# Editing a nanobody against a STAS domain protein

The starting design is a 112-residue nanobody modelled against a STAS domain-containing protein from Methylophilaceae.

Target sequence: MQIIQKEDAWHLSGDLVVKNITQVLDASKLLEMPANLQLDFAEVSEVDTSAISLILEFQRRAIQQHTQVIVLNVPDNLLSLMQLYGVETFIVRS

Starting nanobody: EVQLVESGGGLVQAGGSLRLSCVASGIIVEDHIMAWYRQPPGNERDWVATIYGDVLAYADSVKGRFTVSRDNAKNTLYLQMNSLEPEDTATYYCWDYNNDIWGQGTLVTVSS

Computed backbone of the complex, before any changes:
């Protein structure tokens, strides 16, 4: 699992699943969160419902900094999960 | 007492490679959020890479050229730097996020 920090985006790659979600959240504490963070899932291979918890925690951090998270390139199964849990409003039209 | 000691810096030509080491004592590096930072001459300290468990994070400027890794048996953090550019010239530091402890740094100079 890897994160690439660009000026306006965090690019995620690999699996984003229950076994690693806490490590991803903790490792991300060193990254600067830009205004309107673009959280990019284009290279994510596997996701489960823990990815929803990750998105919500990043949104919580963004709110504390008076900004927001924008989710890009959402895999179809994650999109379905986001719709099921009522969190699709974070998705920006691609 | 927690101590971090960097080594492996030096003078290298552009396009070359170096491997930096950070030997830790007083902690188990596998259990901590560990990072590499660098400070170019006359500039602020910039984040380079983070390792925690099996999660890696990189600044875009070093993506594909630098690799952070850990040897748990030696309690040592590594930064493999490939395709070095003059803009990579800096003092490189390892950092233990959990204790807010820095090493003394190792100077890398990349000549054109």

Residues are numbered sequentially along each chain, without an antibody numbering scheme. The binder's Leu56, Tyr58 and Asp60 form backbone hydrogen bonds with Met1, Ile3 and Gln5 of the target's first strand. Beside that strand, a target helix presents Gln23, Val24, Asp26, Ala27, Lys29 and Leu30. The binder covers it with Ile33 from CDR1, Thr50, Tyr52 and Val55 from CDR2, and Trp95 and Tyr97 from CDR3.

Each candidate is an edited copy of the baseline, the best binder so far, and is compared with it. All structures and outcomes are computed, not measured.

## Alanine 59 to aspartate

This edit is predicted to compromise affinity severely. The binder's Ala59 only grazes target Gln5, and the candidate has no reliable bound arrangement. A charge beside the paired strands may be unwelcome, but so faint a contact does not explain the loss.

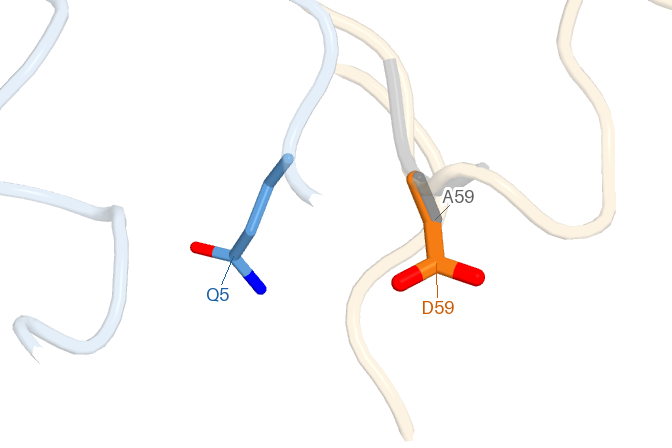
Alanine 59 to aspartate on the baseline pose, with the old side chain gray, the new one orange and target Gln5 blue. Dashes in these pictures mark polar contacts in a single prediction; some don't hold up in repeat predictions, and the text doesn't count them.

## Valine 55 to histidine and tyrosine 58 to glutamine

What these edits do to predicted binding is weaken it greatly. The binder's Val55 sits among target Met1, Gln23, Val24 and Ala27, while its Tyr58 lies against target Gln2 and Ile4. More polar replacements may spoil this packing, though neither edit can be singled out.

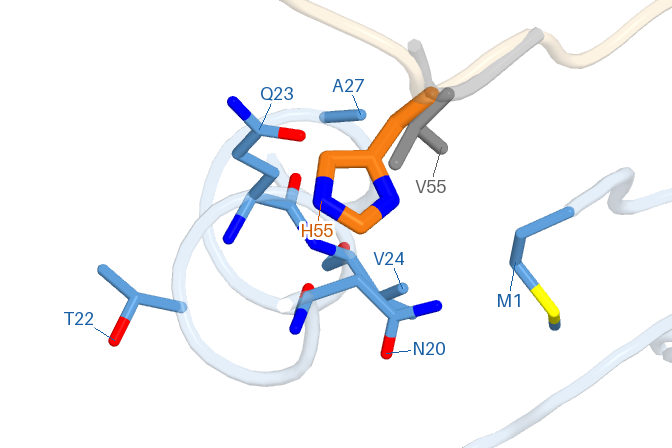
Valine 55 to histidine, overlaid near target Met1, Gln23, Val24 and Ala27.

## Valine 55 to isoleucine and tyrosine 58 to glutamate

Modelled with the target, this candidate is seemingly a much weaker binder. Isoleucine stays hydrophobic but adds bulk between the target's strand and helix, and glutamate puts a charge where a ring covered target Ile4. Either could be responsible, and the new contacts are uncertain.

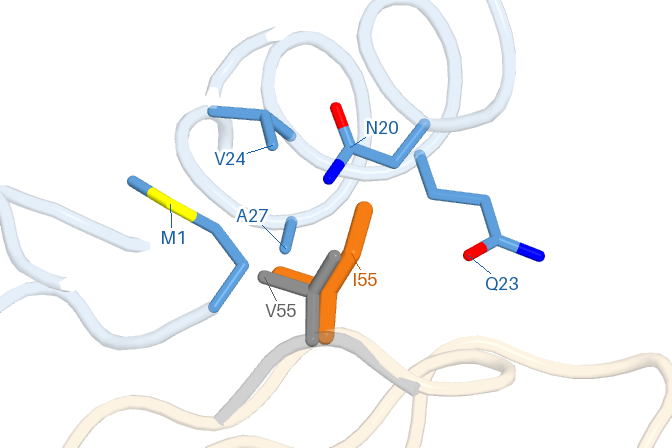
Valine 55 to isoleucine, overlaid near target Met1, Gln23, Val24 and Ala27.

## Tyrosine 52 to tryptophan and tyrosine 97 to serine

In terms of predicted binding, these edits make the candidate far inferior to the baseline. The two binder tyrosines cover opposite ends of the helical patch, Tyr52 at target Gln23 and Asp26, and Tyr97 at target Lys29 and Leu30. Enlarging one ring while removing the other may disturb either end.

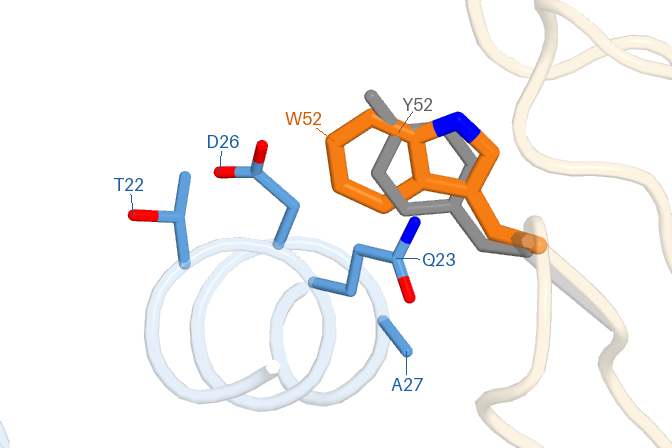
Tyrosine 52 to tryptophan, overlaid near target Gln23, Asp26 and Ala27.

## Aspartate 54 to asparagine and leucine 56 to tyrosine

With these edits, the binder's modelled hold loosens sharply. Its Asp54 has a backbone hydrogen bond to target Gln23, and its Leu56 pairs with the backbone of target Met1 and Ile3. Such bonds can in principle survive a change of side chain, so the contacts leave the result unexplained.

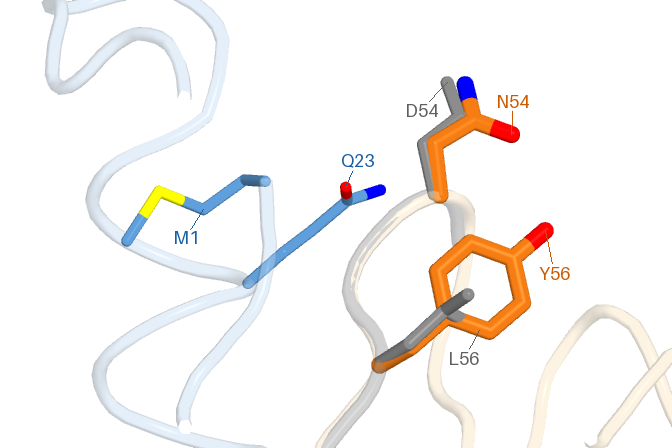
Aspartate 54 to asparagine and leucine 56 to tyrosine, overlaid near target Met1 and Gln23.

## Asparagine 99 to threonine

This edit greatly compromises computed affinity. The binder's Asn99, in CDR3, has no consistent contact with the target, so no lost interaction accounts for the drop. An indirect effect on loop shape is possible.

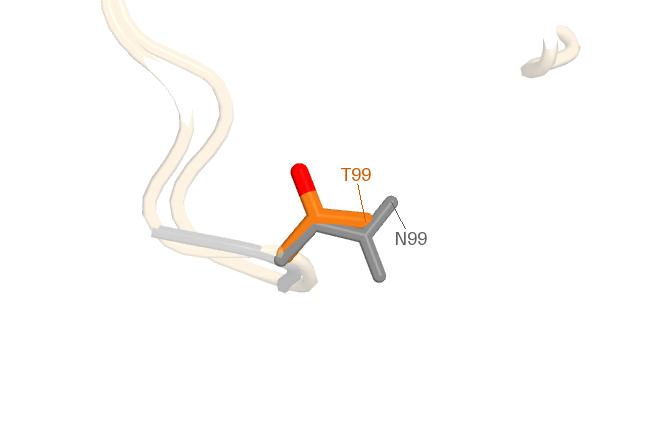
Asparagine 99 to threonine on the baseline pose, with no target residue near enough to draw.

## Tyrosine 97 to tryptophan

The expected effect on binding is to weaken it severely. The binder's Tyr97 rests against target Lys29 and Leu30, whereas the tryptophan candidate cannot be placed with confidence. Aromatic character alone appears insufficient, perhaps because the larger ring fits poorly.

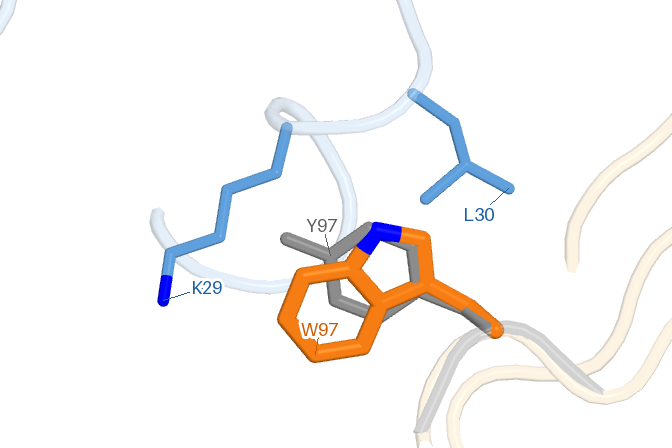
Tyrosine 97 to tryptophan, overlaid near target Lys29 and Leu30.

## Tyrosine 52 to isoleucine and tyrosine 97 to leucine

In the modelled complex, this candidate appears to be a far weaker binder. Both rings that lie on the target helix give way to branched aliphatic side chains. These may lack the reach or flat face of tyrosine, although the effects of the two edits cannot be separated.

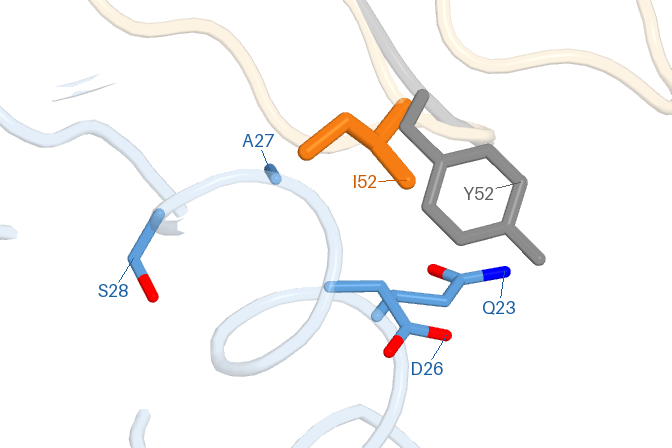
Tyrosine 52 to isoleucine, overlaid near target Gln23, Asp26 and Ala27.

## Threonine 50 to serine and valine 55 to aspartate

For binding the target, this pair is predicted to leave the candidate far below the baseline. Serine removes a methyl group from the binder position facing target Ala27 and Leu30. Aspartate brings a charge toward target Met1 and Val24. Both reduce nonpolar surface opposite nonpolar residues, a plausible cost in either place.

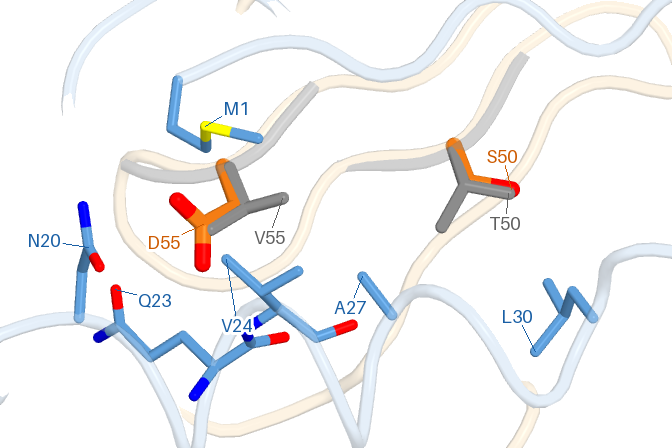
Threonine 50 to serine and valine 55 to aspartate, overlaid near target Met1, Val24, Ala27 and Leu30.

## Valine 55 to leucine and tyrosine 97 to aspartate

With this pair, the computed hold on the target becomes much looser. Leucine changes the shape presented to target Val24 and Ala27, and aspartate gives up the ring against target Lys29 and Leu30. An acid might attract that lysine, but no dependable pose supports the pairing.

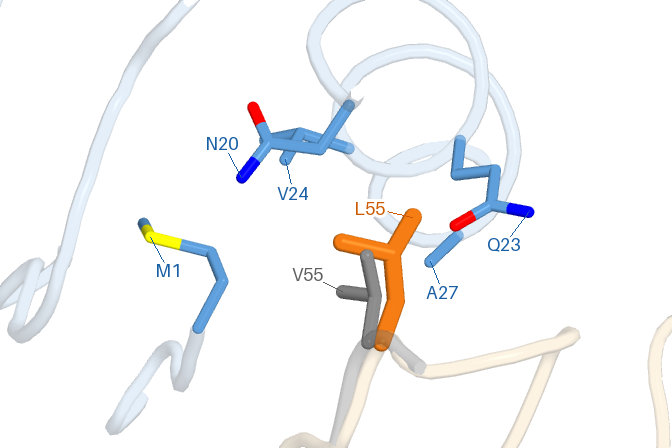
Valine 55 to leucine from the paired edit, overlaid near target Met1, Gln23, Val24 and Ala27.

## Valine 55 to leucine

On its own, this edit sharply compromises predicted affinity, so it does not need the aspartate to do harm. Leucine is longer than valine and branches farther from the backbone. The space among target Met1, Gln23, Val24 and Ala27 seems to suit a compact side chain, which would also fit the isoleucine candidate's result.

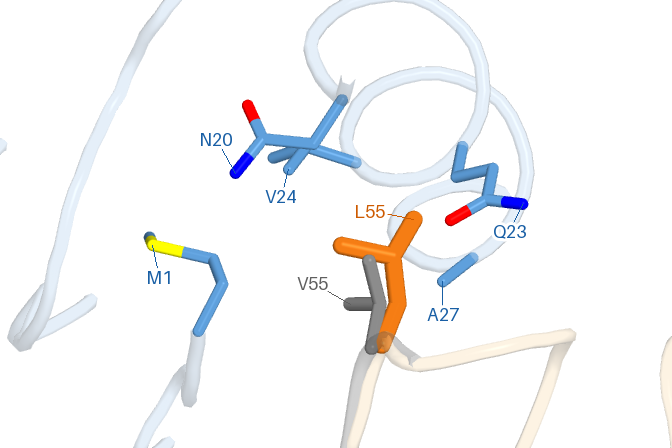
Valine 55 to leucine alone, overlaid near target Met1, Gln23, Val24 and Ala27.

## Tyrosine 52 to asparagine

What this edit does to modelled binding is weaken it drastically. The binder's Tyr52 spreads across target Gln23 and Asp26, while the asparagine candidate finds no convincing placement. Although these neighbours are polar, their side-chain carbons offer a packing surface that a ring probably covers better than a short amide.

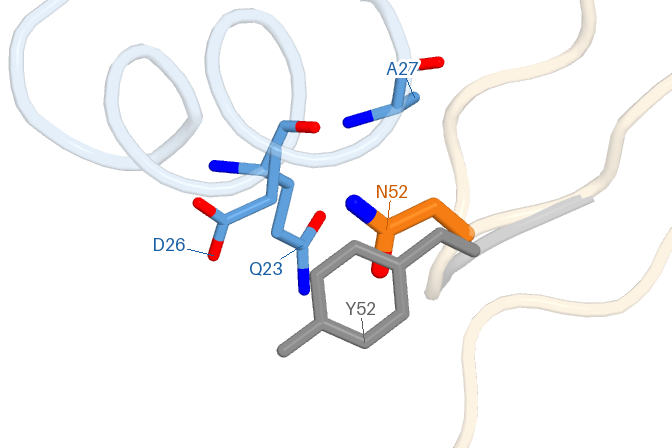
Tyrosine 52 to asparagine, overlaid near target Gln23, Asp26 and Ala27.

## Threonine 50 to leucine and tyrosine 97 to glutamate

In terms of predicted binding, these edits make the candidate superior to the baseline, and both are carried forward. The binder's Leu50 meets target Ala27 and Leu30, as threonine did, but with a larger, wholly nonpolar side chain. Its Glu97 only brushes target Leu30 and loses tyrosine's contact with target Lys29.

Nearby, binder Trp47 gains contact with target Leu30, and binder Tyr52 with target Ala27. In exchange, binder Ile33 leaves Leu30, binder Val55 leaves Ala27, and binder Asp54 loses its hydrogen bond to target Gln23. Better hydrophobic packing may outweigh these losses, but this pair alone cannot assign the credit.

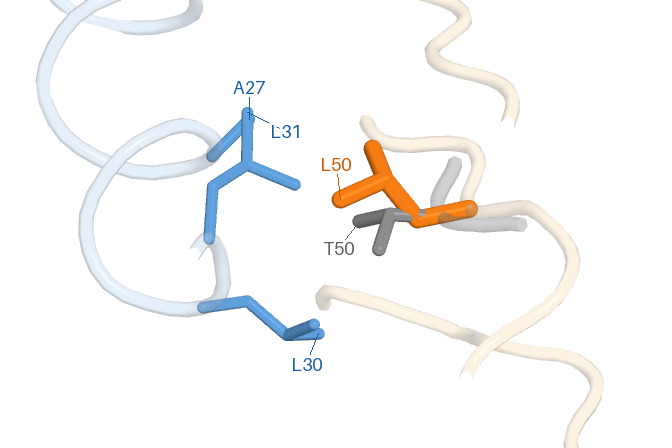
Threonine 50 to leucine, beside target Ala27, Leu30 and Leu31.

## Alanine 57 to leucine

With this edit, the predicted hold loosens greatly relative to the new baseline. The binder's Ala57 sits against target Ile3, between residues that hydrogen-bond to the target strand. Leucine may be too bulky to let the backbones stay close, and alanine is retained.

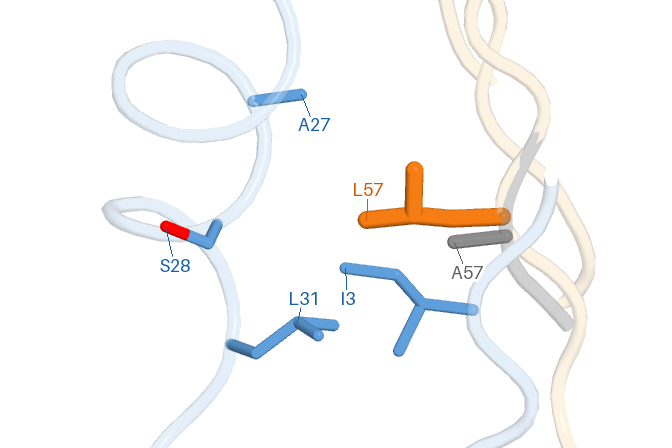
Alanine 57 to leucine, beside target Ile3, Ala27, Ser28 and Leu31.

## Leucine 50 to phenylalanine and tyrosine 52 to threonine

These edits are expected to compromise affinity heavily. Phenylalanine places a rigid ring where binder Leu50 meets target Ala27 and Leu30, while threonine removes the ring covering target Gln23, Asp26 and Ala27. Crowding, lost coverage or both could be at work, and neither edit is kept.

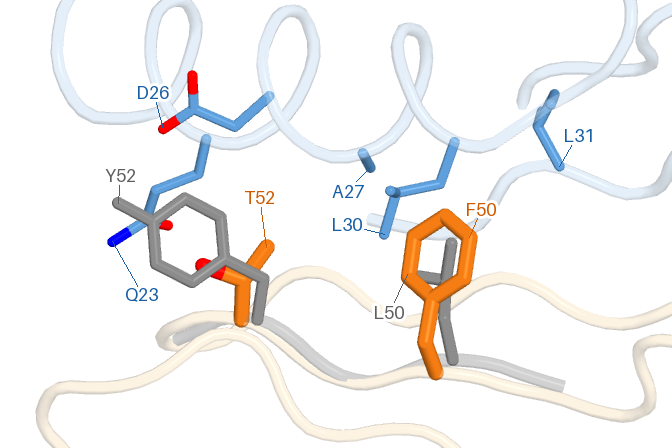
Leucine 50 to phenylalanine and tyrosine 52 to threonine, beside target Gln23, Asp26, Ala27, Leu30 and Leu31.

## Glutamate 97 to tyrosine

What this edit does to predicted binding is strengthen it, and it is kept. Where glutamate scarcely reached target Leu30, the restored tyrosine lies against both Lys29 and Leu30, probably because its ring suits their hydrocarbon portions. Binder Ile33 regains target Leu30, binder Asp54 recovers its bond to target Gln23, and binder Leu50 now reaches target Leu31.

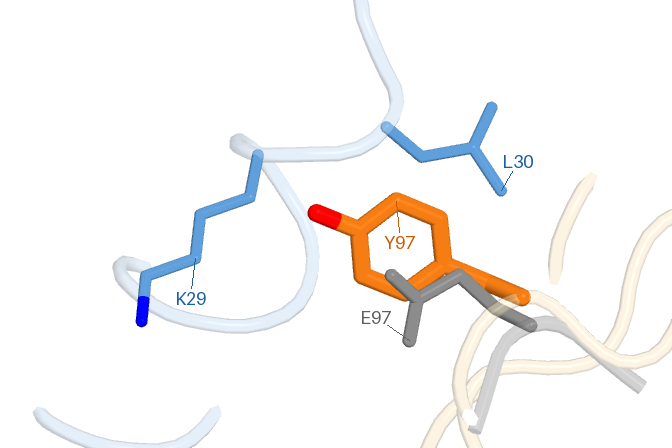
Glutamate 97 to tyrosine, beside target Lys29 and Leu30.

## What this target wants from a binder

The best design overall is this last candidate: EVQLVESGGGLVQAGGSLRLSCVASGIIVEDHIMAWYRQPPGNERDWVALIYGDVLAYADSVKGRFTVSRDNAKNTLYLQMNSLEPEDTATYYCWDYNNDIWGQGTLVTVSS

It differs from the start only by threonine 50 to leucine, which isolates that edit as the source of a large predicted improvement. Its interface is modelled with confidence.

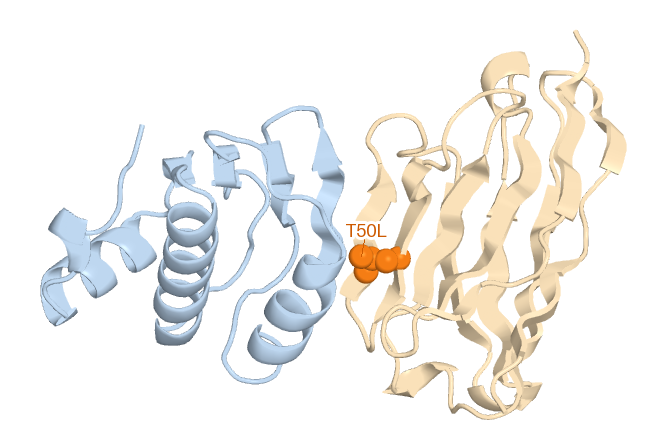
The whole complex, with the target pale blue, the binder pale orange and the side chain from threonine 50 to leucine as orange spheres.

The predictions favor a binder that pairs with the target's first strand through the backbone of positions 56, 58 and 60, and covers the adjacent helix with closely fitting side chains. At binder position 50 they prefer leucine, a medium-sized hydrophobic residue, against target Ala27, Leu30 and Leu31. The binder's Ile33, Trp47, Trp95 and Tyr97 complete the cluster around that Leu30. Tyrosine is the best residue tried at binder positions 52 and 97, as are compact valine at 55 and small alanine at 57.

The predictions disfavor leucine at binder positions 55 and 57, asparagine at 52, and tryptophan or glutamate at 97. Evidence against changing 54, 56 and 58, or placing serine or phenylalanine at 50, is less direct because it comes only from paired edits. Aspartate at 59 and threonine at 99 also fare poorly, so a position with little target contact is not necessarily free to change.